The target was the anti-sigma factor antagonist from Gammaproteobacteria.

Target sequence: MKPMMYTLNNWQVVTLTGELDALFVSEHRDVFETLAVRESSVLADLSEVHFIDSSGIGALVFLYKRLKAKNYDLALICDNGQPRELLKLLHIDNTLHCYSSLKEFIMANNE

Starting minibinder sequence: MKLSEKEAERQIEIYLKAAEILVKELGYDKTLLFSGEAIKKALRKISGNDELVDKLEEKIDKKIEEFLNN

Structure prediction before any mutation:
């Protein structure tokens, strides 16, 4: 299924589903490029992603670096399962804001 | 049904490769990311199977050592 994109509070939200692996990244390269060049911070919603591998991590890191070069941020929604445990092990929250839900993101960013 | 030994080994490899990306691309400290205890703890949560992780303990420690020595 194609990733869904929408705008919330000047952030571009992208909803990813299934397995965030090399195949997913190659099939949706245009989506990742669109996000990287847009003049906006990005929220990647991983709540329906049940598997992520090193290719998926690489895609997120690449997106993060391109956004930061333009002074925009990348944040994640990820609440449980294999993706949450991998992100915790990697200490990714030292670099990216991680939220457990869209509600948590909204509450933190509506001030 | 249950996480197989092969799938657990796959998860270990995913963790190590992803950490390498963070070290290389974001400058993370290699020695802080590769804790055998942290990796085993994560696998216990994912698998729900402490006996499997105990069985793999030596393999996990060996893979971390090999990765750090590259």
């Amino acid at each position: 299924m194609k990733p869904m994109m929408y705008t919330l509070n000047n952030w571009q939200v992208v909803t990813l589903t299934g397995e965030l692996d090399a195949l997913f990244v190659s099939e949706h390269r245009d989506v990742f490029e669109t996000l990287a060049v847009r003049e906006s911070s990005v929220l990647a919603d991983l709540s329906e992603v049940h598997f992520i591998d090193s290719s998926g991590i690489g895609a997120l890191v690449f997106l993060y670096k391109r956004l930061k070069a333009k002074n925009y941020d990348l944040a994640l929604i990820c609440d449980n399962g294999q993706p949450r445990e991998l992100l915790k092990l990697l200490h990714i929250d030292n670099t990216l804001h991680c939220y457990s839900s869209l509600k948590e993101f909204i509450m933190a960013n509506n001030e | 049904m249950k996480l197989s030994e092969k799938e657990a080994e796959r998860q270990i490899e995913i963790y190590l490769k992803a950490a390498e990306i963070l070290v290389k691309e974001l400058g993370y400290d290699k020695t802080l990311l590769f804790s055998g205890e942290a990796i085993k703890k994560a696998l216990r949560k994912i698998s729900g199977n402490d006996e499997l992780v105990d069985k793999l303990e030596e393999k996990i420690d060996k893979k971390i050592e090999e990765f750090l020595n590259n």

All structures and outcomes described here were computed, so each verdict reflects a predicted interface rather than a measured affinity.

## Step 1: Q11H

The change Q11H, in the binder's first helix, was predicted to be harmless but brought no gain, and it was not kept. Glutamine had packed against target Q82 and hydrogen-bonded to it. Histidine retained the packing, lost the bond and reached target F51, which may have been an even exchange.

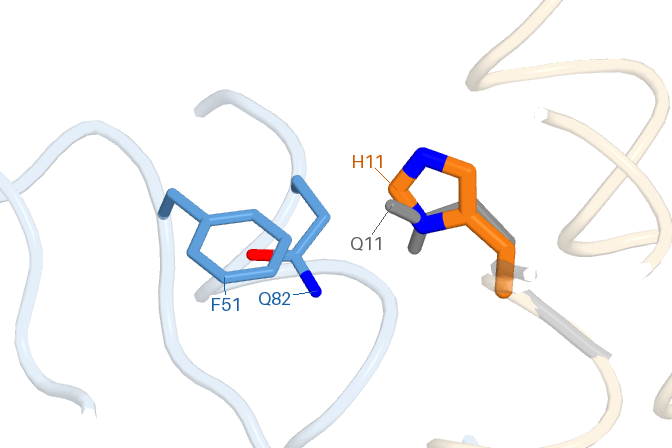
Q11H beside target F51 and Q82, with the old side chain in gray, the new one in orange and target residues in blue. Throughout, dashed lines are the polar contacts of just the one model drawn; the text follows the consensus of the predictions, so the two can differ.

## Step 2: A18Y

A18Y was strongly disfavored by the calculation and was discarded. This helix 1 alanine had sat against target S54, I57 and L90, whereas the tyrosine variant could not be placed reliably on the target. The aromatic ring was probably too large for the space that the methyl group had occupied.

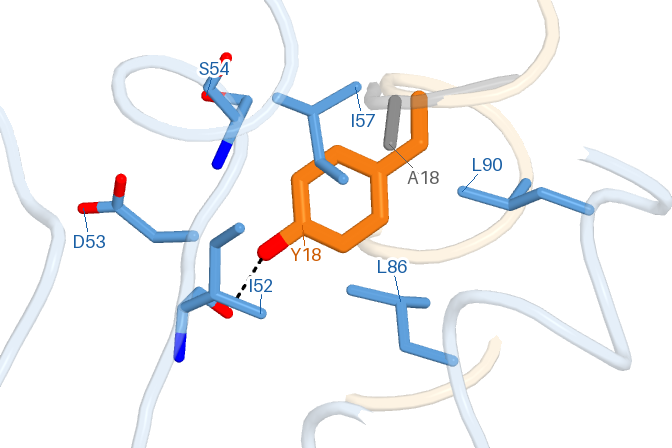
A18Y among target I52, D53, S54, I57, L86 and L90.

## Step 3: R10Q/K17Q/E25M/K45R

R10Q/K17Q/E25M/K45R scored about level with the parent sequence, which was retained. In helix 1, Q10 largely withdrew from target F51, and Q17 formed a hydrogen bond to target S54. M25 gave up the salt bridge to target K65 but packed against V61, F62 and K65, with a backbone hydrogen bond to the last. In helix 2, R45 added a salt bridge to target E85. These gains and losses may have cancelled.

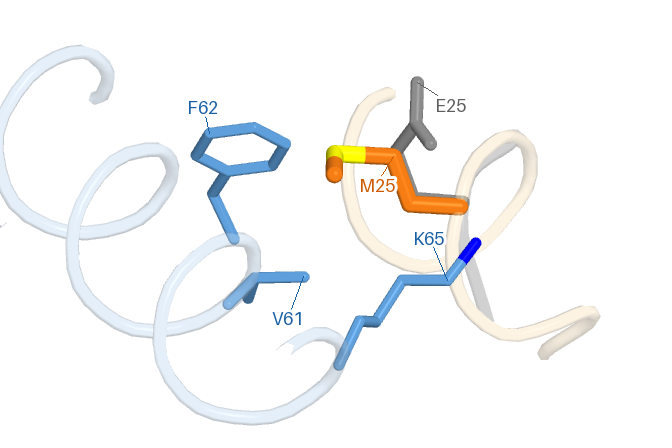
E25M with target V61, F62 and K65.

## Step 4: A42T

A42T produced a far better predicted binder and became the parent sequence. Alanine at this helix 2 position had only grazed target E85, while threonine packed against both E85 and L89. In the binder's loop, L33 also gained a backbone hydrogen bond to target H91, and F34 met target L89. The small branched side chain plausibly filled a gap and helped the neighboring loop settle.

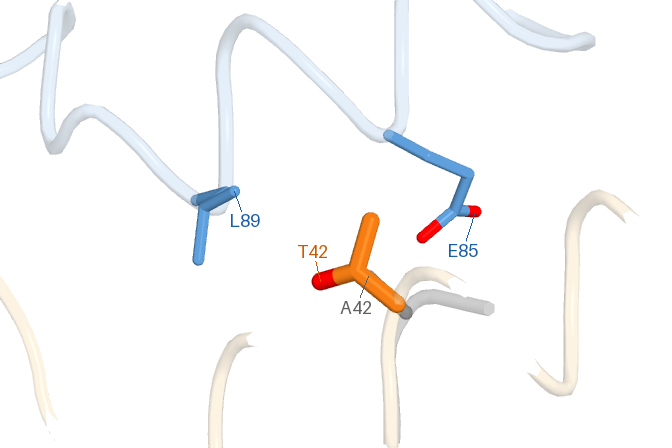
A42T with target E85 and L89.

## Step 5: Y15K/L22G/Y28T/T42S

The combination Y15K/L22G/Y28T/T42S was markedly inferior by the score and was dropped. K15 kept target L89 but lost L86, and G22 had no side chain to cover target L90 and I92. In the loop, T28 lacked tyrosine's hydrogen bonds to target T95 and the H91 backbone. S42 lost target E85, and binder Q11 separated from target Q82. Reduced hydrophobic packing and missing hydrogen bonds probably both contributed, although no single change could be blamed.

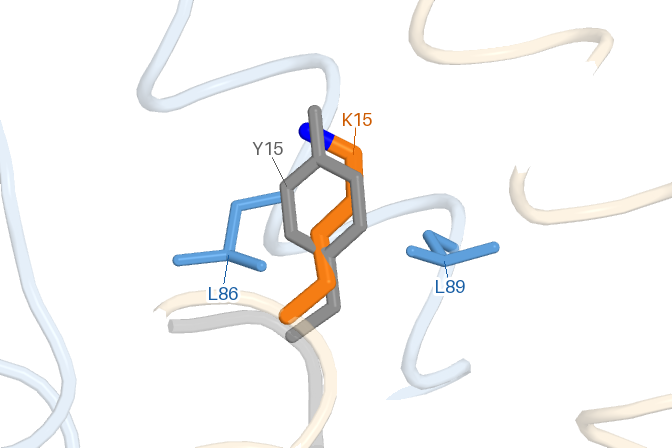
Y15K with target L86 and L89.

## Step 6: E25S/L26H/T42N/I46M

The calculation also heavily disfavored E25S/L26H/T42N/I46M, leaving the parent sequence in place. S25 could not maintain the salt bridge to target K65. Binder L26 had lain against target V61, Y64, K65 and T95, whereas histidine met V61 and F62. In helix 2, N42 lost target E85, and M46 exchanged target Q82 and E85 for L86 and L89. Both helices had thus surrendered contacts, but their shares of the penalty could not be separated.

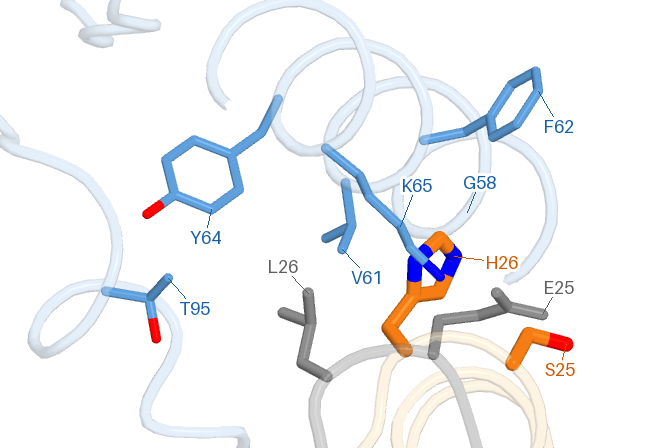
L26H and E25S with target G58, V61, F62, Y64, K65 and T95.

## Step 7: A19G

A19G was predicted to be helpful and was carried forward with A42T. Both alanine and glycine made only marginal contact with target L90, so the contacts did not explain the gain. Glycine usually destabilizes a helix, though here it may have permitted a subtle adjustment of helix 1.

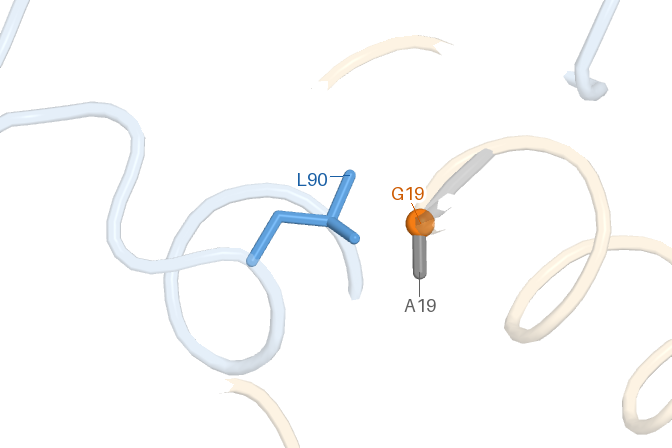
A19G near target L90.

## Step 8: L32P

L32P gave a poorer predicted binder and was rejected. This loop leucine had no persistent target contact, and proline merely brushed target H91. Elsewhere, binder L33 lost its backbone hydrogen bond to H91, while binder R10 and F34 parted from target F51 and L89, respectively. Proline's restricted backbone may have distorted the loop.

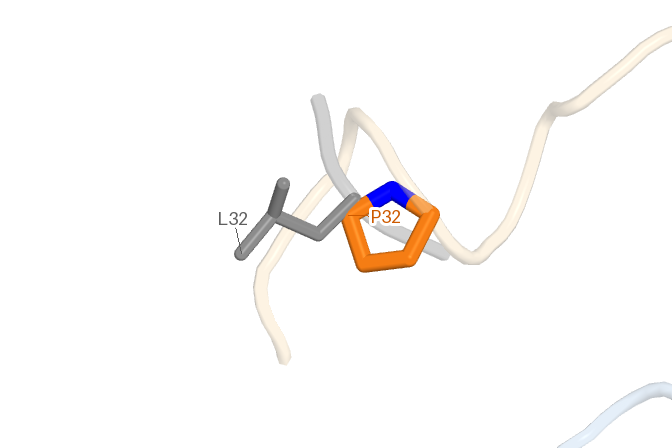
L32P, with no target residue near enough to be drawn.

## Step 9: K17W

K17W made little difference to the score and was not adopted. Like lysine, tryptophan at this helix 1 position scarcely reached target S54. Binder L32 gained contact with target H91, while L33 lost its hydrogen bond to it and F34 left target L89 and L90, suggesting that these loop contacts were not indispensable.

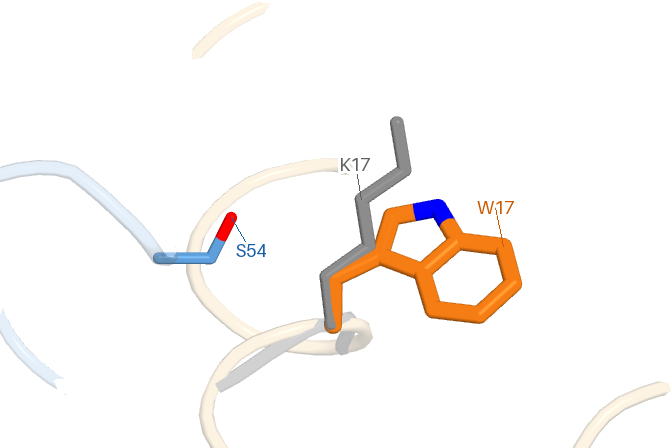
K17W near target S54.

## Step 10: K17R

The conservative change K17R was likewise neutral in the calculation, and lysine was retained. Arginine preserved both the positive charge and the glancing contact with target S54. Position 17 appeared to lie at the rim of the interface, where side-chain identity mattered little.

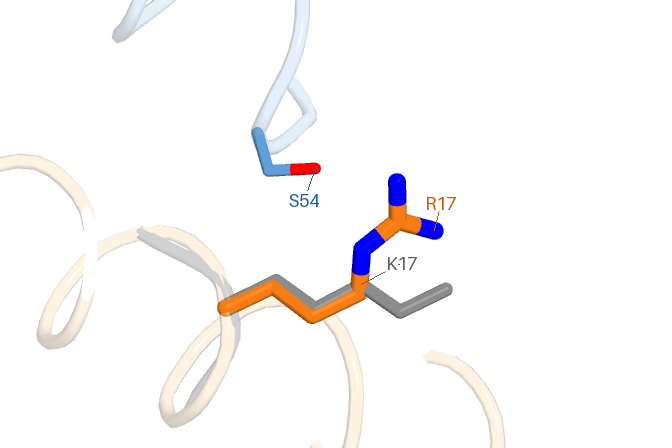
K17R near target S54.

## Step 11: A18I

A18I was predicted to be very harmful and was discarded. Isoleucine kept alanine's contacts with target S54, I57 and L90 and added D53 and L86, yet binder F34 lost target L89 and binder T42 lost target E85. Taken with A18Y, this suggested that bulk at position 18 prevented the binder from seating properly, even when the larger residue itself touched more of the target.

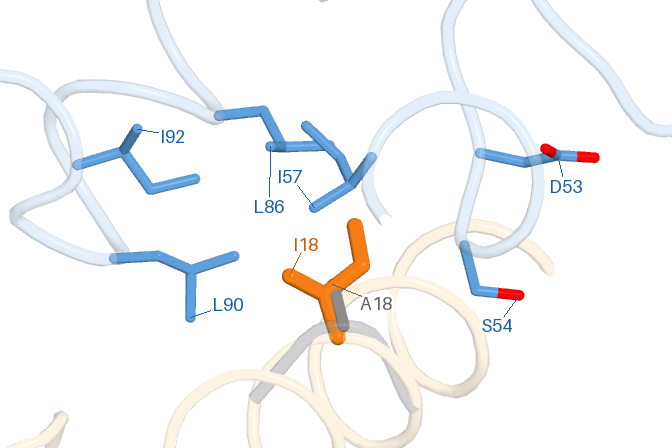
A18I among target D53, S54, I57, L86, L90 and I92.

## Step 12: Y15M

Y15M was neither favored nor disfavored, and the parent sequence stood. Methionine packed from helix 1 against target L86 and L89 as tyrosine had, although binder A18 lost target S54 and binder L33 lost its bond to target H91. A flexible nonpolar chain apparently served these leucines as well as an aromatic ring did.

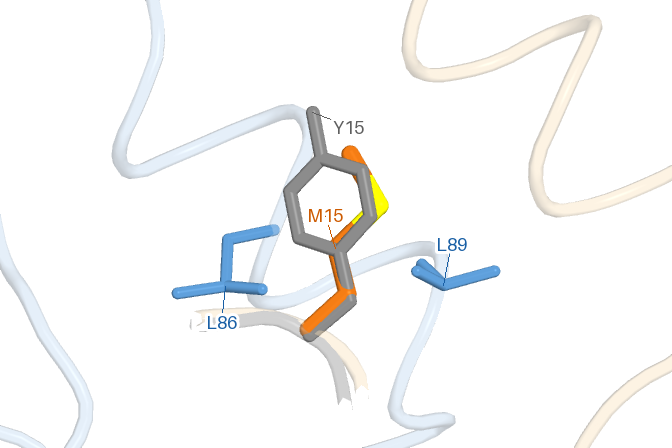
Y15M with target L86 and L89.

## Step 13: Y15M/L22M/A38S/D54A

Y15M/L22M/A38S/D54A was superior by the score and became the parent sequence. M15 contacted target L89 but no longer L86, and M22 covered target L90 and I92 as leucine had. S38 in helix 2 remained at the fringe of target L89, and binder position 54, in helix 3, had no lasting target contact before or after. No new contact accounted for the gain. Since Y15M alone had been neutral, the benefit presumably required at least one of the other changes.

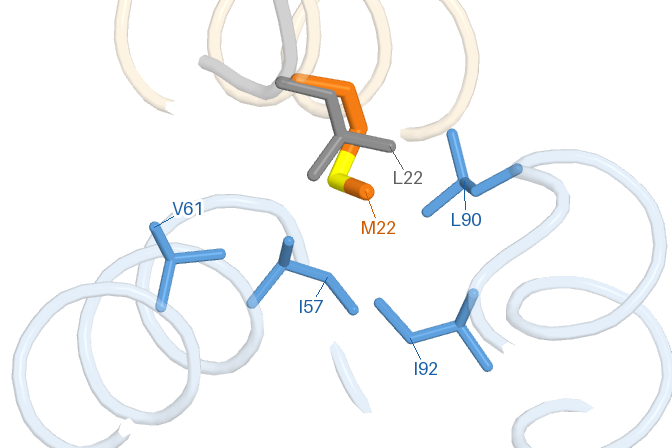
L22M with target I57, V61, L90 and I92.

## Step 14: I21T

I21T was predicted to be harmless, without improving on the parent sequence, and was not kept. Isoleucine in helix 1 had spanned target S54, G58 and V61, whereas threonine packed only against V61. The contacts with S54 and G58 from this position therefore seemed to contribute little.

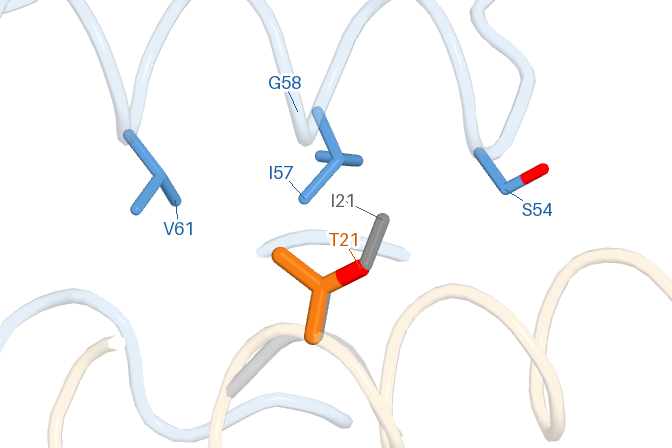
I21T with target S54, I57, G58 and V61.

## Step 15: L26E

The calculation disfavored L26E, so leucine stayed at the end of helix 1. Glutamate contacted the same target residues, V61, Y64, K65 and T95. The penalty more likely arose from chemistry, since partly burying a carboxylate against a largely nonpolar patch can be costly even with a lysine nearby.

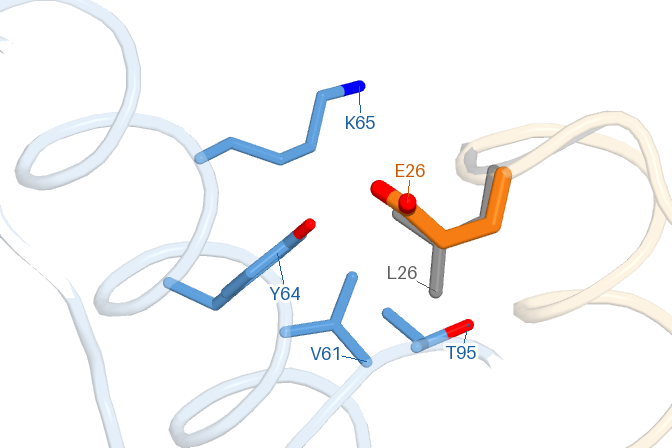
L26E with target V61, Y64, K65 and T95.

## Step 16: K45H

K45H yielded a much poorer predicted binder and was rejected. In the parent sequence, this helix 2 lysine formed a salt bridge with target E85, despite lying near the like charge of target K88. Histidine packed against target Q82, E85, L86 and L89 but made no salt bridge. In helix 1, A18 lost target S54, E25 its backbone hydrogen bond to target K65, and L26 its contact with target T95. Loss of the charge pair and a shifted pose were the likely causes.

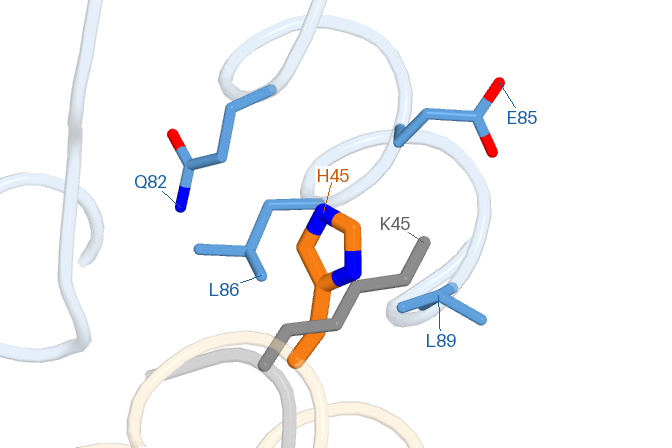
K45H with target Q82, E85, L86 and L89, the old binder being superimposed on the new pose.

## Step 17: L32H

L32H left the score essentially unchanged and was not adopted. Leucine had lightly touched target H91, and histidine made no consistent contact. This tolerance supported the inference that the earlier proline penalty came from the loop backbone rather than from removing leucine.

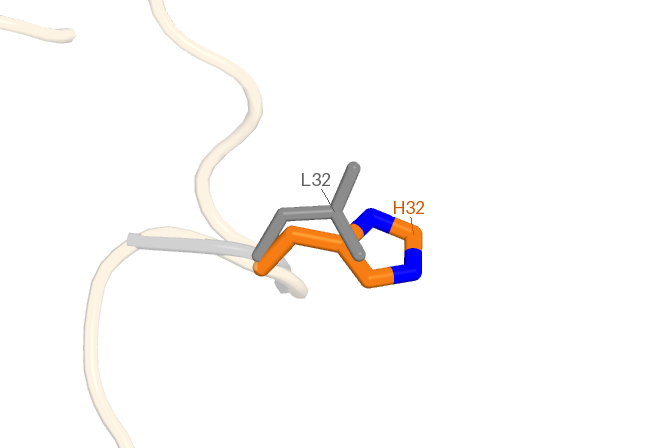
L32H, with no target residue within drawing range.

## The resulting design and the target's preferences

The best design was that of step 13, which carried Y15M/A19G/L22M/A38S/A42T/D54A. It was a far better predicted binder than the starting sequence, and its interface was modelled with confidence.

Final sequence: MKLSEKEAERQIEIMLKAGEIMVKELGYDKTLLFSGESIKKTLRKISGNDELVAKLEEKIDKKIEEFLNN

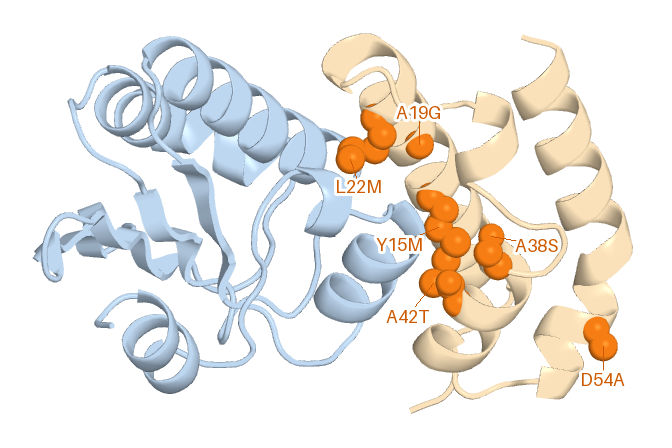
The whole final complex, with the target in pale blue, the binder in pale orange and side chains that differ from the start as orange spheres.

Overall, the predictions favored nonpolar cover for target L86, L89, L90 and I92, supplied by binder I14, M15, M22, L33, F34 and I39. They preferred a small alanine at binder position 18, a hydrophobic leucine at 26 against target V61 and Y64, and threonine at 42 against target E85 and L89, the clearest single gain. A positive residue at 45 suited target E85, and glycine was favored at 19 for reasons the contacts did not reveal. Polar links from binder Q11 to target Q82, E25 to K65, and Y28 to H91 and T95 bordered this core, although the Q11 hydrogen bond and the E25 salt bridge appeared replaceable.

Binder position 17 tolerated varied side chains, and position 21 accepted threonine. According to the calculations, the changes to avoid were bulk at 18, a negative charge at 26, proline at 32, histidine at 45, and combinations that stripped hydrophobic packing and polar links together.